The surface that this binder covered on alkyl hydroperoxide reductase E was made of loops and adjoining helical turns, with several phenylalanines set among polar and charged side chains. The binder was a helical miniprotein of 79 residues.

Target sequence: MGADAPDEPLTVGDPAPDLTLPDTHGTPVRLADVEGPVMVVFFPFAFSGICTGELCELRDNLEDFEAAGVTLLGVSCDPVFSLRAWAEQQGFDFELLSDFWPHGDAARSFGVFDATRGRAGRGSFLLSDGVVRWSVVTEPGVARDLDGYREALATL

Starting binder sequence: SLREEMDELVEELADFLRENVSEDEGNAFKKQFKAGQKYASKEDRLAFADLKRRYFKLYMDDDEADELFDELMELIRNS

Structure prediction before any mutation:
């Protein structure tokens, strides 16, 4: 099977993609219109055990992002309704955005789309002034930890 | 009943993922489907099912996946 290799994940200095994705209620959110720095957290799928652990940790420490003036956005290729149910179940206070249609378009733009499984990998990107300021990508079974996010916030 | 038939089919699909991919994948699929019953239009539920048909074809014969998802989508249409 000759699948094309995906783009490499974006790294420090790369331009921030100009994307618009619906939130958990279907309302369009354009990344470029979000005021201040944005932390975009891609994850494979809603209701995953690892994803739940990661996003619950971010929820429990949201004040760190707020104190730095950073908007936190979680993104997966799940449809809006799955993300809404999951966010309500877990009490996620930050926005989740759906990359369901066109399927995986945002994940592809950031270089973190798994074309075989049709979903995003575990990539996080701090966007400021139109560029990537910090990023991390971990293997599917490896959670991203809070210390990494705090290092990212310290660069601001 | 229609609901009982749909629930049985969704459980069969979830069991398939638990056995062929992982427990986490099967459990998540079931929760994703139930979220659609609560929050989604029929059209959105059908779009979700159609995408999942493609995912299942990674692990299941195309004809078998098509048969199961044709049935699931018909149950969704009639709900």
């Amino acid at each position: 099977m000759g699948a094309d290799a995906p783009d490499e994940p974006l790294t420090v200095g790369d331009p921030a993609p100009d994307l618009t994705l619906p939130d958990t209620h279907g309302t369009p959110v354009r990344l470029a219109d979000v005021e201040g720095p944005v932390m975009v957290v891609f994850f494979p799928f809603a209701f995953s055990g690892i994803c739940t652990g990661e996003l619950c940790e971010l929820r429990d420490n949201l004040e760190d992002f707020e104190a730095a003036g950073v908007t936190l956005l979680g993104v997966s290729c799940d449809p809006v309704f799955s993300l809404r149910a999951w966010a309500e179940q877990q009490g996620f206070d930050f926005e989740l955005l759906s990359d369901f249609w066109p399927h995986g378009d945002a994940a592809r733009s950031f270089g973190v789309f798994d074309a075989t499984r049709g979903r995003a990998g575990r990539g996080s990107f701090l966007l400021s002034d139109g560029v990537v300021r910090w990023s991390v990508v971990t293997e599917p079974g490896v959670a991203r930890d809070l210390d990494g996010y705090r290092e990212a916030l310290a660069t601001l | 009943s229609l609901r009982e038939e749909m629930d049985e089919l969704v459980e069969e699909l979830a069991d398939f993922l638990r056995e062929n991919v992982s427990e986490d994948e099967g459990n998540a699929f079931k929760k994703q489907f139930k979220a659609g019953q609560k929050y989604a239009s029929k059209e959105d539920r059908l779009a979700f099912a159609d995408l999942k048909r493609r995912y299942f074809k990674l692990y299941m014969d195309d004809d078998e996946a098509d048969e199961l998802f044709d049935e699931l989508m018909e149950l969704i249409r009639n709900s």

At the outset, the binder's second helix ran past target F45, F47 and F81, while its third helix met P79, F81, F100, H103, R117 and R119. All structures and outcomes were computed rather than measured, with binding judged from the modelled interfaces. Each candidate was made from the best design so far, called the baseline, and replaced it only if predicted to bind better.

The first candidate swapped Q to S at position 32, in the second helix, where the glutamine had rested against target F47 and hydrogen-bonded to the backbone of A46. With this swap, the binder was predicted to hold the target more firmly. The serine gave up those contacts and formed a hydrogen bond with target S82, so a short polar side chain may simply have fitted the space better. S32 became part of the baseline.

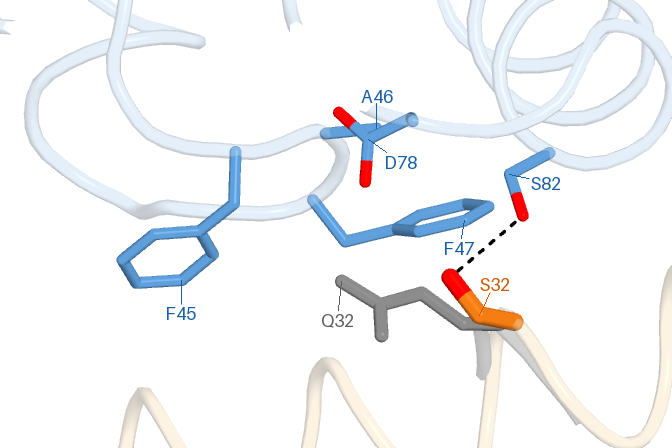
Q to S at position 32, with the old side chain gray, the new one orange, and target F45, A46, F47, D78 and S82 blue. Here and below, any dashes link polar atoms that lie close in one sampled model; the discussion ignores those that don't recur across predictions.

Next came A to G at position 40, in the loop between the second and third helices, together with F to W at position 48, in the third helix. Both old residues had touched target F81, and the phenylalanine also met P79. Computed binding improved over the baseline. W48 lay against the same target residues, G40 only grazed F81, and binder Y39 gained contact with F81, although S32 lost its hydrogen bond. A broader ring and a smaller loop residue may have let the binder settle around F81, but neither swap was tested alone. Both were carried forward.

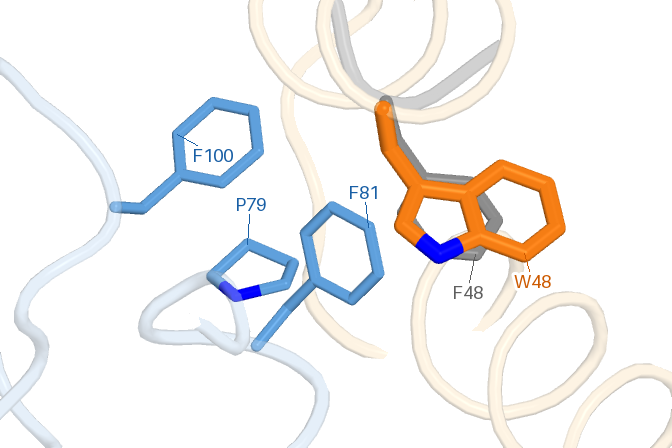
F to W at position 48, beside target P79, F81 and F100.

The following candidate swapped K to L at position 31, where the second helix's lysine had leaned on target F47. In the prediction, this seemed neutral for binding, and the baseline stood. Leucine touched the same ring, suggesting that the lysine's hydrocarbon stem already supplied what contact was useful there.

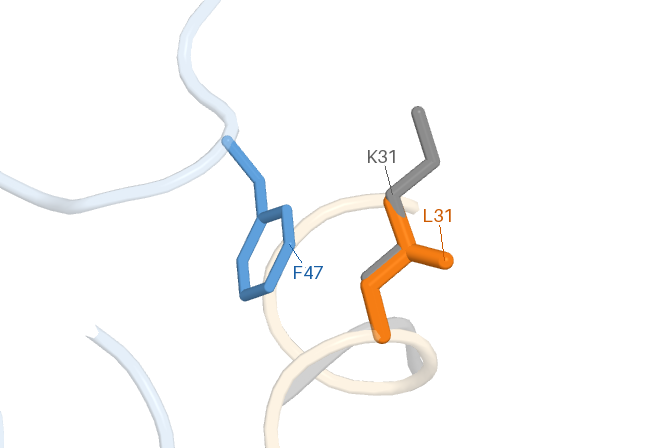
K to L at position 31, next to target F47.

In the third helix, L to I at position 58 altered a residue that lay against target T116 and R117. Were the binder to take on this swap, the expected result would be no change in binding. Isoleucine kept the same partners, so the location of the side chain's branch apparently mattered little.

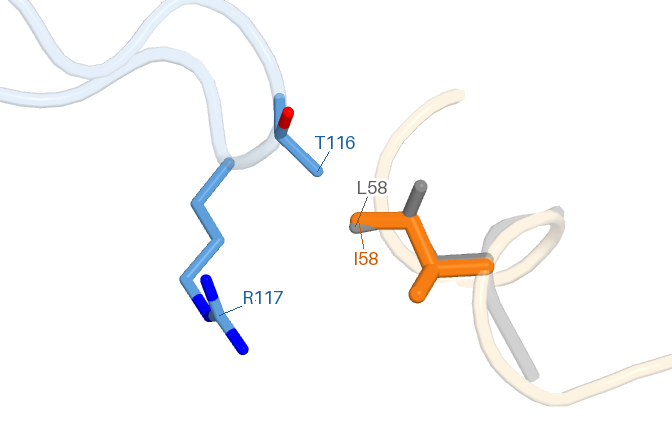
L to I at position 58, with target T116 and R117.

Back in the loop, G to V at position 40 replaced the glycine that skimmed target F81. As a variant of the baseline, this was predicted to be a far weaker binder. Valine hardly reached F81 either, and binder D44 lost its contact with that ring. A branched residue may have restricted the loop's backbone and disturbed the start of the third helix.

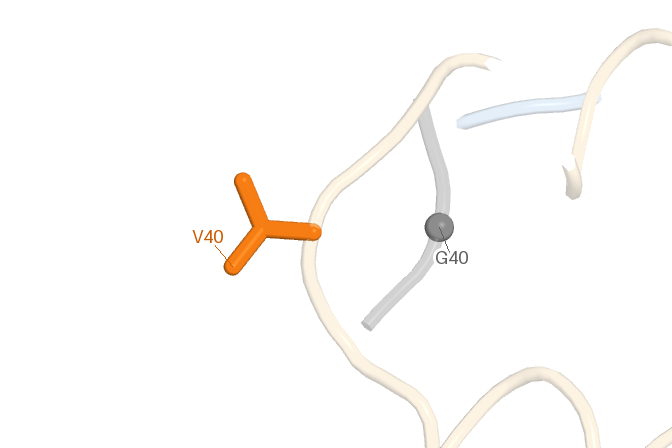
G to V at position 40, with the old binder laid onto the new pose and no target residue near enough to draw.

A swap of K to E at position 31 reversed the charge of the side chain resting on target F47. With glutamate there, the modelled binder held the target about as firmly. The contact with F47 remained, which suggested that it depended little on the charge at the tip.

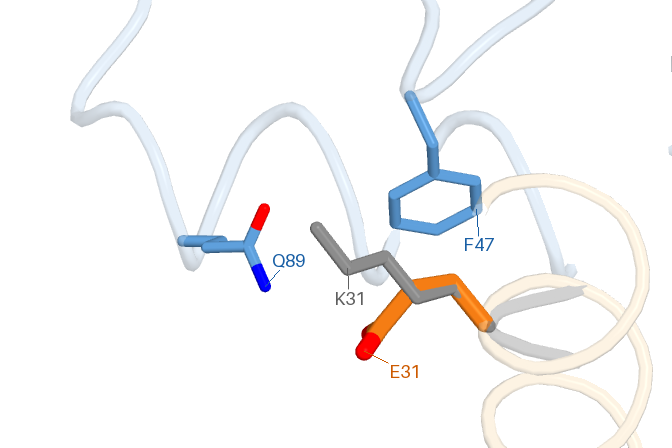
K to E at position 31, near target F47 and Q89.

Another candidate paired K to V at position 31 with L to F at position 58. The lysine had touched target F47, and the leucine T116 and R117. Predicted binding deteriorated relative to the baseline. Valine still met F47, while phenylalanine kept T116 but lost R117. That loss could explain the decline, as could valine's poor fit to helical backbones, and the pairing left the question open.

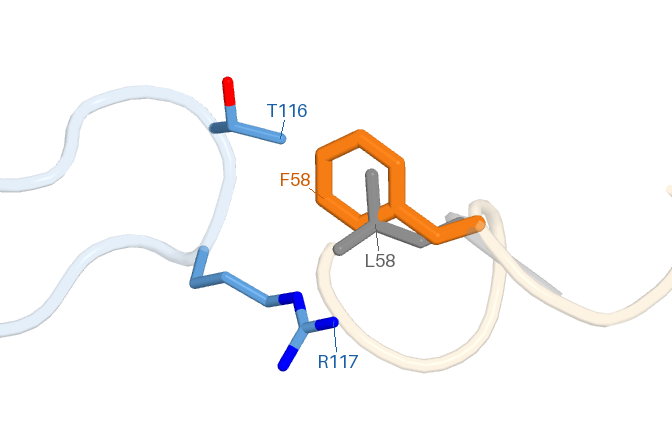
L to F at position 58, beside target T116 and R117.

The swap of L to F at position 51 enlarged a third-helix residue that sat against target F100 and H103. It appeared to make little difference to computed binding. The ring kept those neighbors and reached target G118, and binder S32 regained its hydrogen bond to target S82. The site apparently had room for phenylalanine, but the added contacts brought no clear benefit, and leucine stayed.

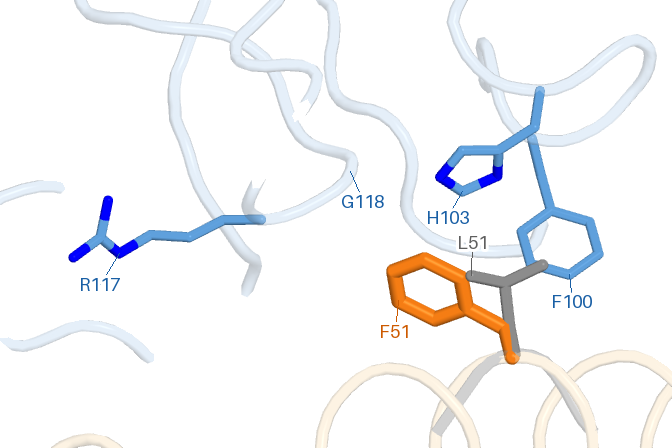
L to F at position 51, among target F100, H103, R117 and G118.

Two second-helix side chains were then shortened, E to D at position 25 and K to S at position 31. The glutamate had touched target F45 and formed a salt bridge with R119, while the lysine had met F47. Were the binder to adopt both, predicted binding would stay about the same. Aspartate kept the salt bridge but left F45, and serine still touched F47. Binder D24 picked up contact with F45 and S32 bonded to target S82 again, perhaps offsetting the loss.

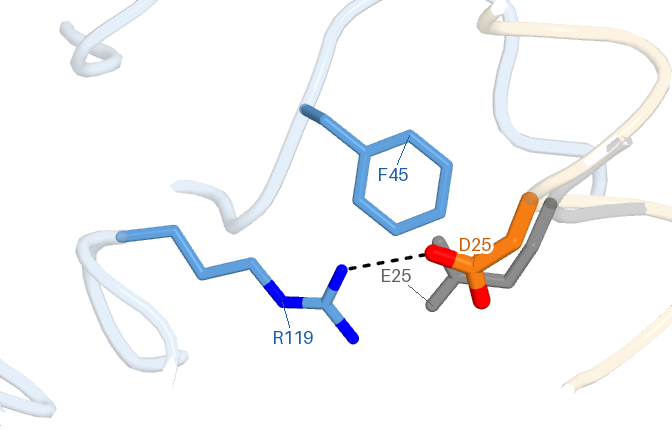
E to D at position 25, with target F45 and R119.

K to Q at position 31 put an uncharged amide in place of the lysine beside target F47. This variant was modelled as about as effective a binder as the baseline. Glutamine also lay against F47, adding to the evidence that side chains of quite different chemistry could make this contact.

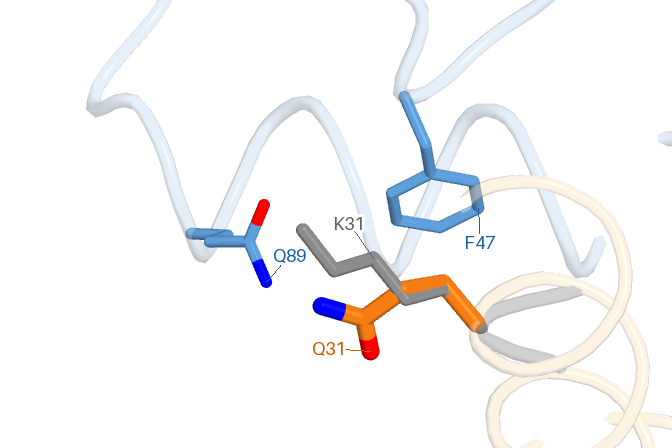
K to Q at position 31, near target F47 and Q89.

The next candidate combined D to K at position 24 with A to Q at position 47. In the second helix, the aspartate had nestled against target S48, hydrogen-bonding to it and to the backbone of G49. In the third, the alanine had touched target F100. With these swaps, the binder was predicted to hold the target less firmly. Lysine lost the hydrogen bonds and merely brushed target F45 and I50, while glutamine met F100 and W101. A lysine side chain cannot accept hydrogen bonds as aspartate does, a plausible cause, though the glutamine may have contributed.

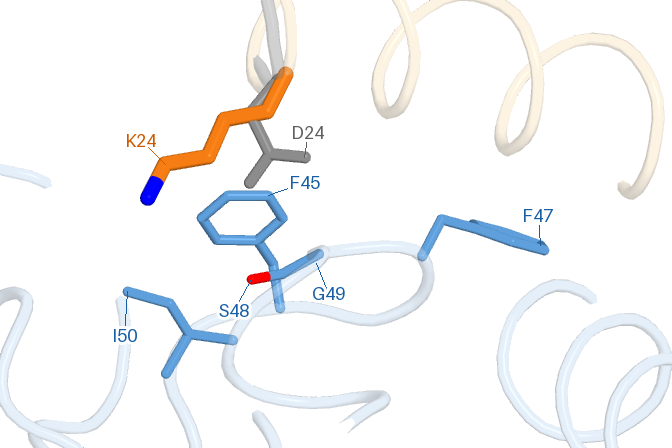
D to K at position 24, beside target F45, F47, S48, G49 and I50.

G to I at position 40 came with A to W at position 47, replacing small residues that had grazed target F81 and rested on F100, respectively. Computed binding fell far below the baseline. The binder could not be placed reliably, so no new contacts could be read. Isoleucine may have strained the loop as valine seemed to, and tryptophan may have crowded F100.

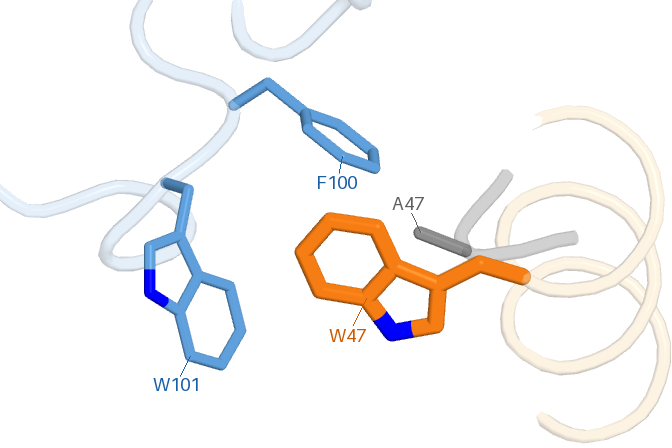
A to W at position 47, with target F100 and W101.

L to Q at position 51 introduced a polar group where leucine had lain against target F100 and H103. In the model, this seemed to hurt binding severely, and no trustworthy arrangement of the complex emerged. Since glutamine is close to leucine in size, the likely cost was burying an amide against the target's rings without suitable hydrogen-bond partners.

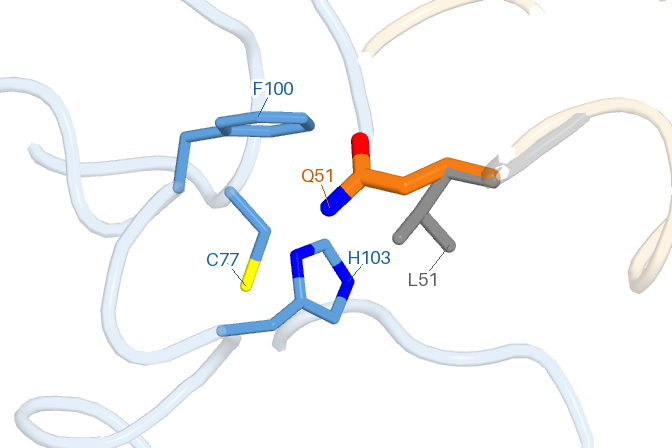
L to Q at position 51, with the variant laid onto the baseline's pose near target C77, F100 and H103.

Y to F at position 39 removed a hydroxyl at the end of the second helix. The tyrosine had lain against target F81, R84, A85 and E88, and hydrogen-bonded to E88. Were the binder to carry this swap, no real change in binding would be expected. Phenylalanine kept all of the packing without the hydrogen bond, implying that the ring mattered more than the hydroxyl.

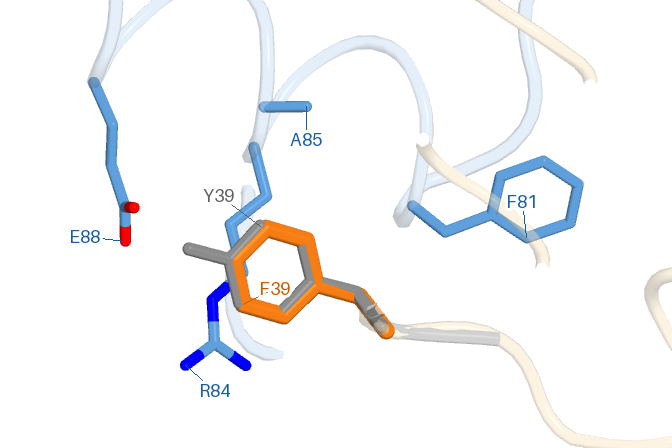
Y to F at position 39, among target F81, R84, A85 and E88.

A further candidate joined G to A at position 36, in the second helix, with L to W at position 51. The glycine had scarcely reached target F81, and the leucine had met F100 and H103. As a variant of the baseline, it was a much weaker binder in the prediction. Alanine now pressed on F81 and tryptophan kept the leucine's partners, while binder S32 gained contact with target F47 and binder W48 lost P79. Extra bulk at either position may have shifted the helices on the target.

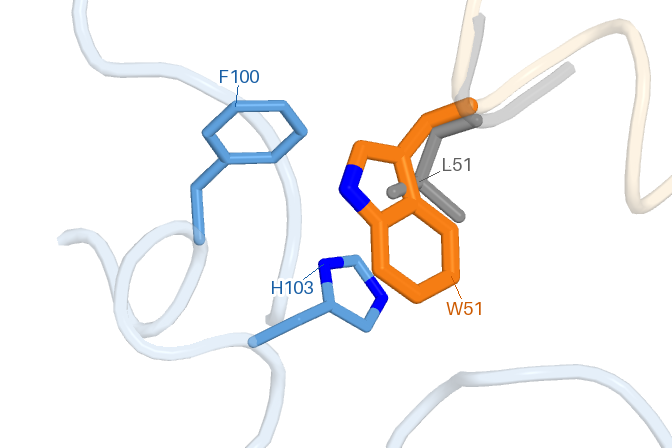
L to W at position 51, against target F100 and H103.

L to M at position 51 exchanged the branched side chain on target F100 and H103 for a flexible one. With methionine, the binder was computed to hold the target about as firmly. Both contacts persisted, consistent with a site that accepted nonpolar residues of several shapes.

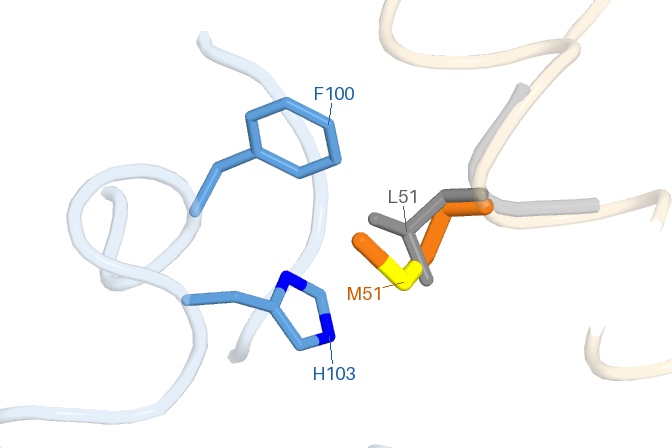
L to M at position 51, beside target F100 and H103.

In the second helix, S to E at position 32 was combined with A to R at position 35. The baseline's serine had only skirted target F47, F81 and S82, while the alanine sat on F81. Predicted binding deteriorated sharply, leaving no dependable model of the contacts. Long, charged side chains probably fitted poorly so close to the target's phenylalanines, although the effect could not be assigned to either swap.

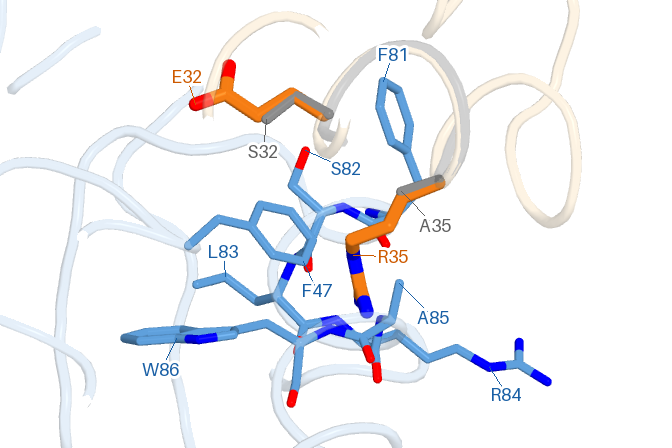
S to E at position 32 and A to R at position 35, laid onto the baseline's pose near target residues including F47, F81, S82 and A85.

G to F at position 36 placed a large ring where glycine had made only glancing contact with target F81. This looked very damaging to modelled binding. The new ring reached target P79, but binder A35 and W48 both lost contact with F81. Glycine had probably left the room that F81 needed to sit against those residues.

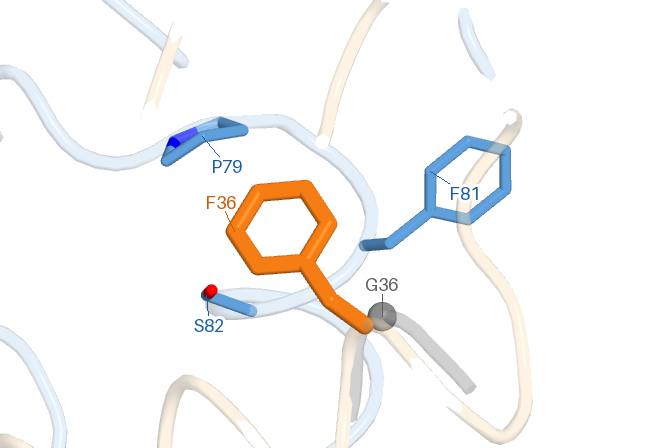
G to F at position 36, with target P79, F81 and S82.

S to N at position 32 was paired with L to R at position 51. The serine had lightly touched target F47, F81 and S82, and the leucine had rested on F100 and H103. Were the binder to take on both, the predicted result would be a large loss of binding. Its placement was too uncertain to show contacts. A charge at position 51 plausibly met the same difficulty as glutamine, though asparagine's share was unknown.

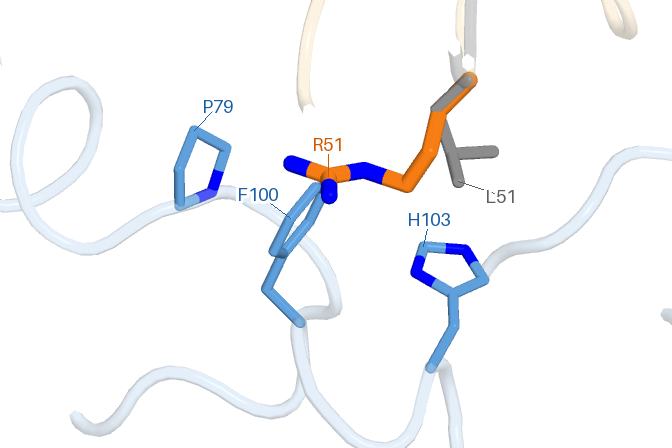
L to R at position 51, with the variant laid onto the baseline's pose beside target P79, F100 and H103.

The best design overall carried Q to S at position 32, A to G at position 40 and F to W at position 48. It was predicted to bind far better than the starting design, and its interface was modelled with confidence.

Final binder sequence: SLREEMDELVEELADFLRENVSEDEGNAFKKSFKAGQKYGSKEDRLAWADLKRRYFKLYMDDDEADELFDELMELIRNS

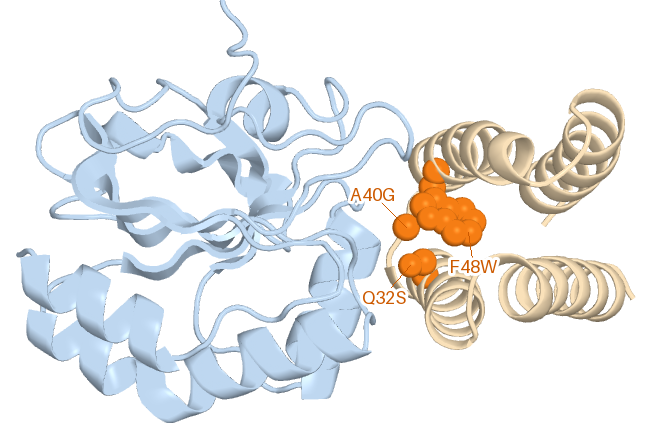
The whole final complex, with the target pale blue, the binder pale orange, and side chains that differ from the start as orange spheres.

For this target, the predictions favored a binder that enclosed F81 while leaving it room. Binder A35, Y39, D44 and W48 supplied the contact, with either tyrosine or phenylalanine serving at position 39. Nearby, small residues were preferred: serine at position 32 and glycine at positions 36 and 40. Every candidate that enlarged either glycine fared far worse, even though the glycines themselves hardly touched the target.

Against target F100 and H103, the predictions favored a nonpolar residue at binder position 51, where leucine, methionine and phenylalanine were about equal. Glutamine was strongly disfavored, as were the paired swaps that included arginine or tryptophan. They also supported keeping binder D24 for its hydrogen bonds to target S48 and G49, and alanine at position 47, though both were changed only in pairs.

Elsewhere, the favored design kept an acidic residue at position 25 facing target R119, and leucine at position 58, where isoleucine did as well. Binder A28 and Y55 made contacts but were never varied, and position 31 accepted nonpolar, polar and charged residues. Above all, the predictions argued against crowding target F81 or putting a polar side chain at binder position 51.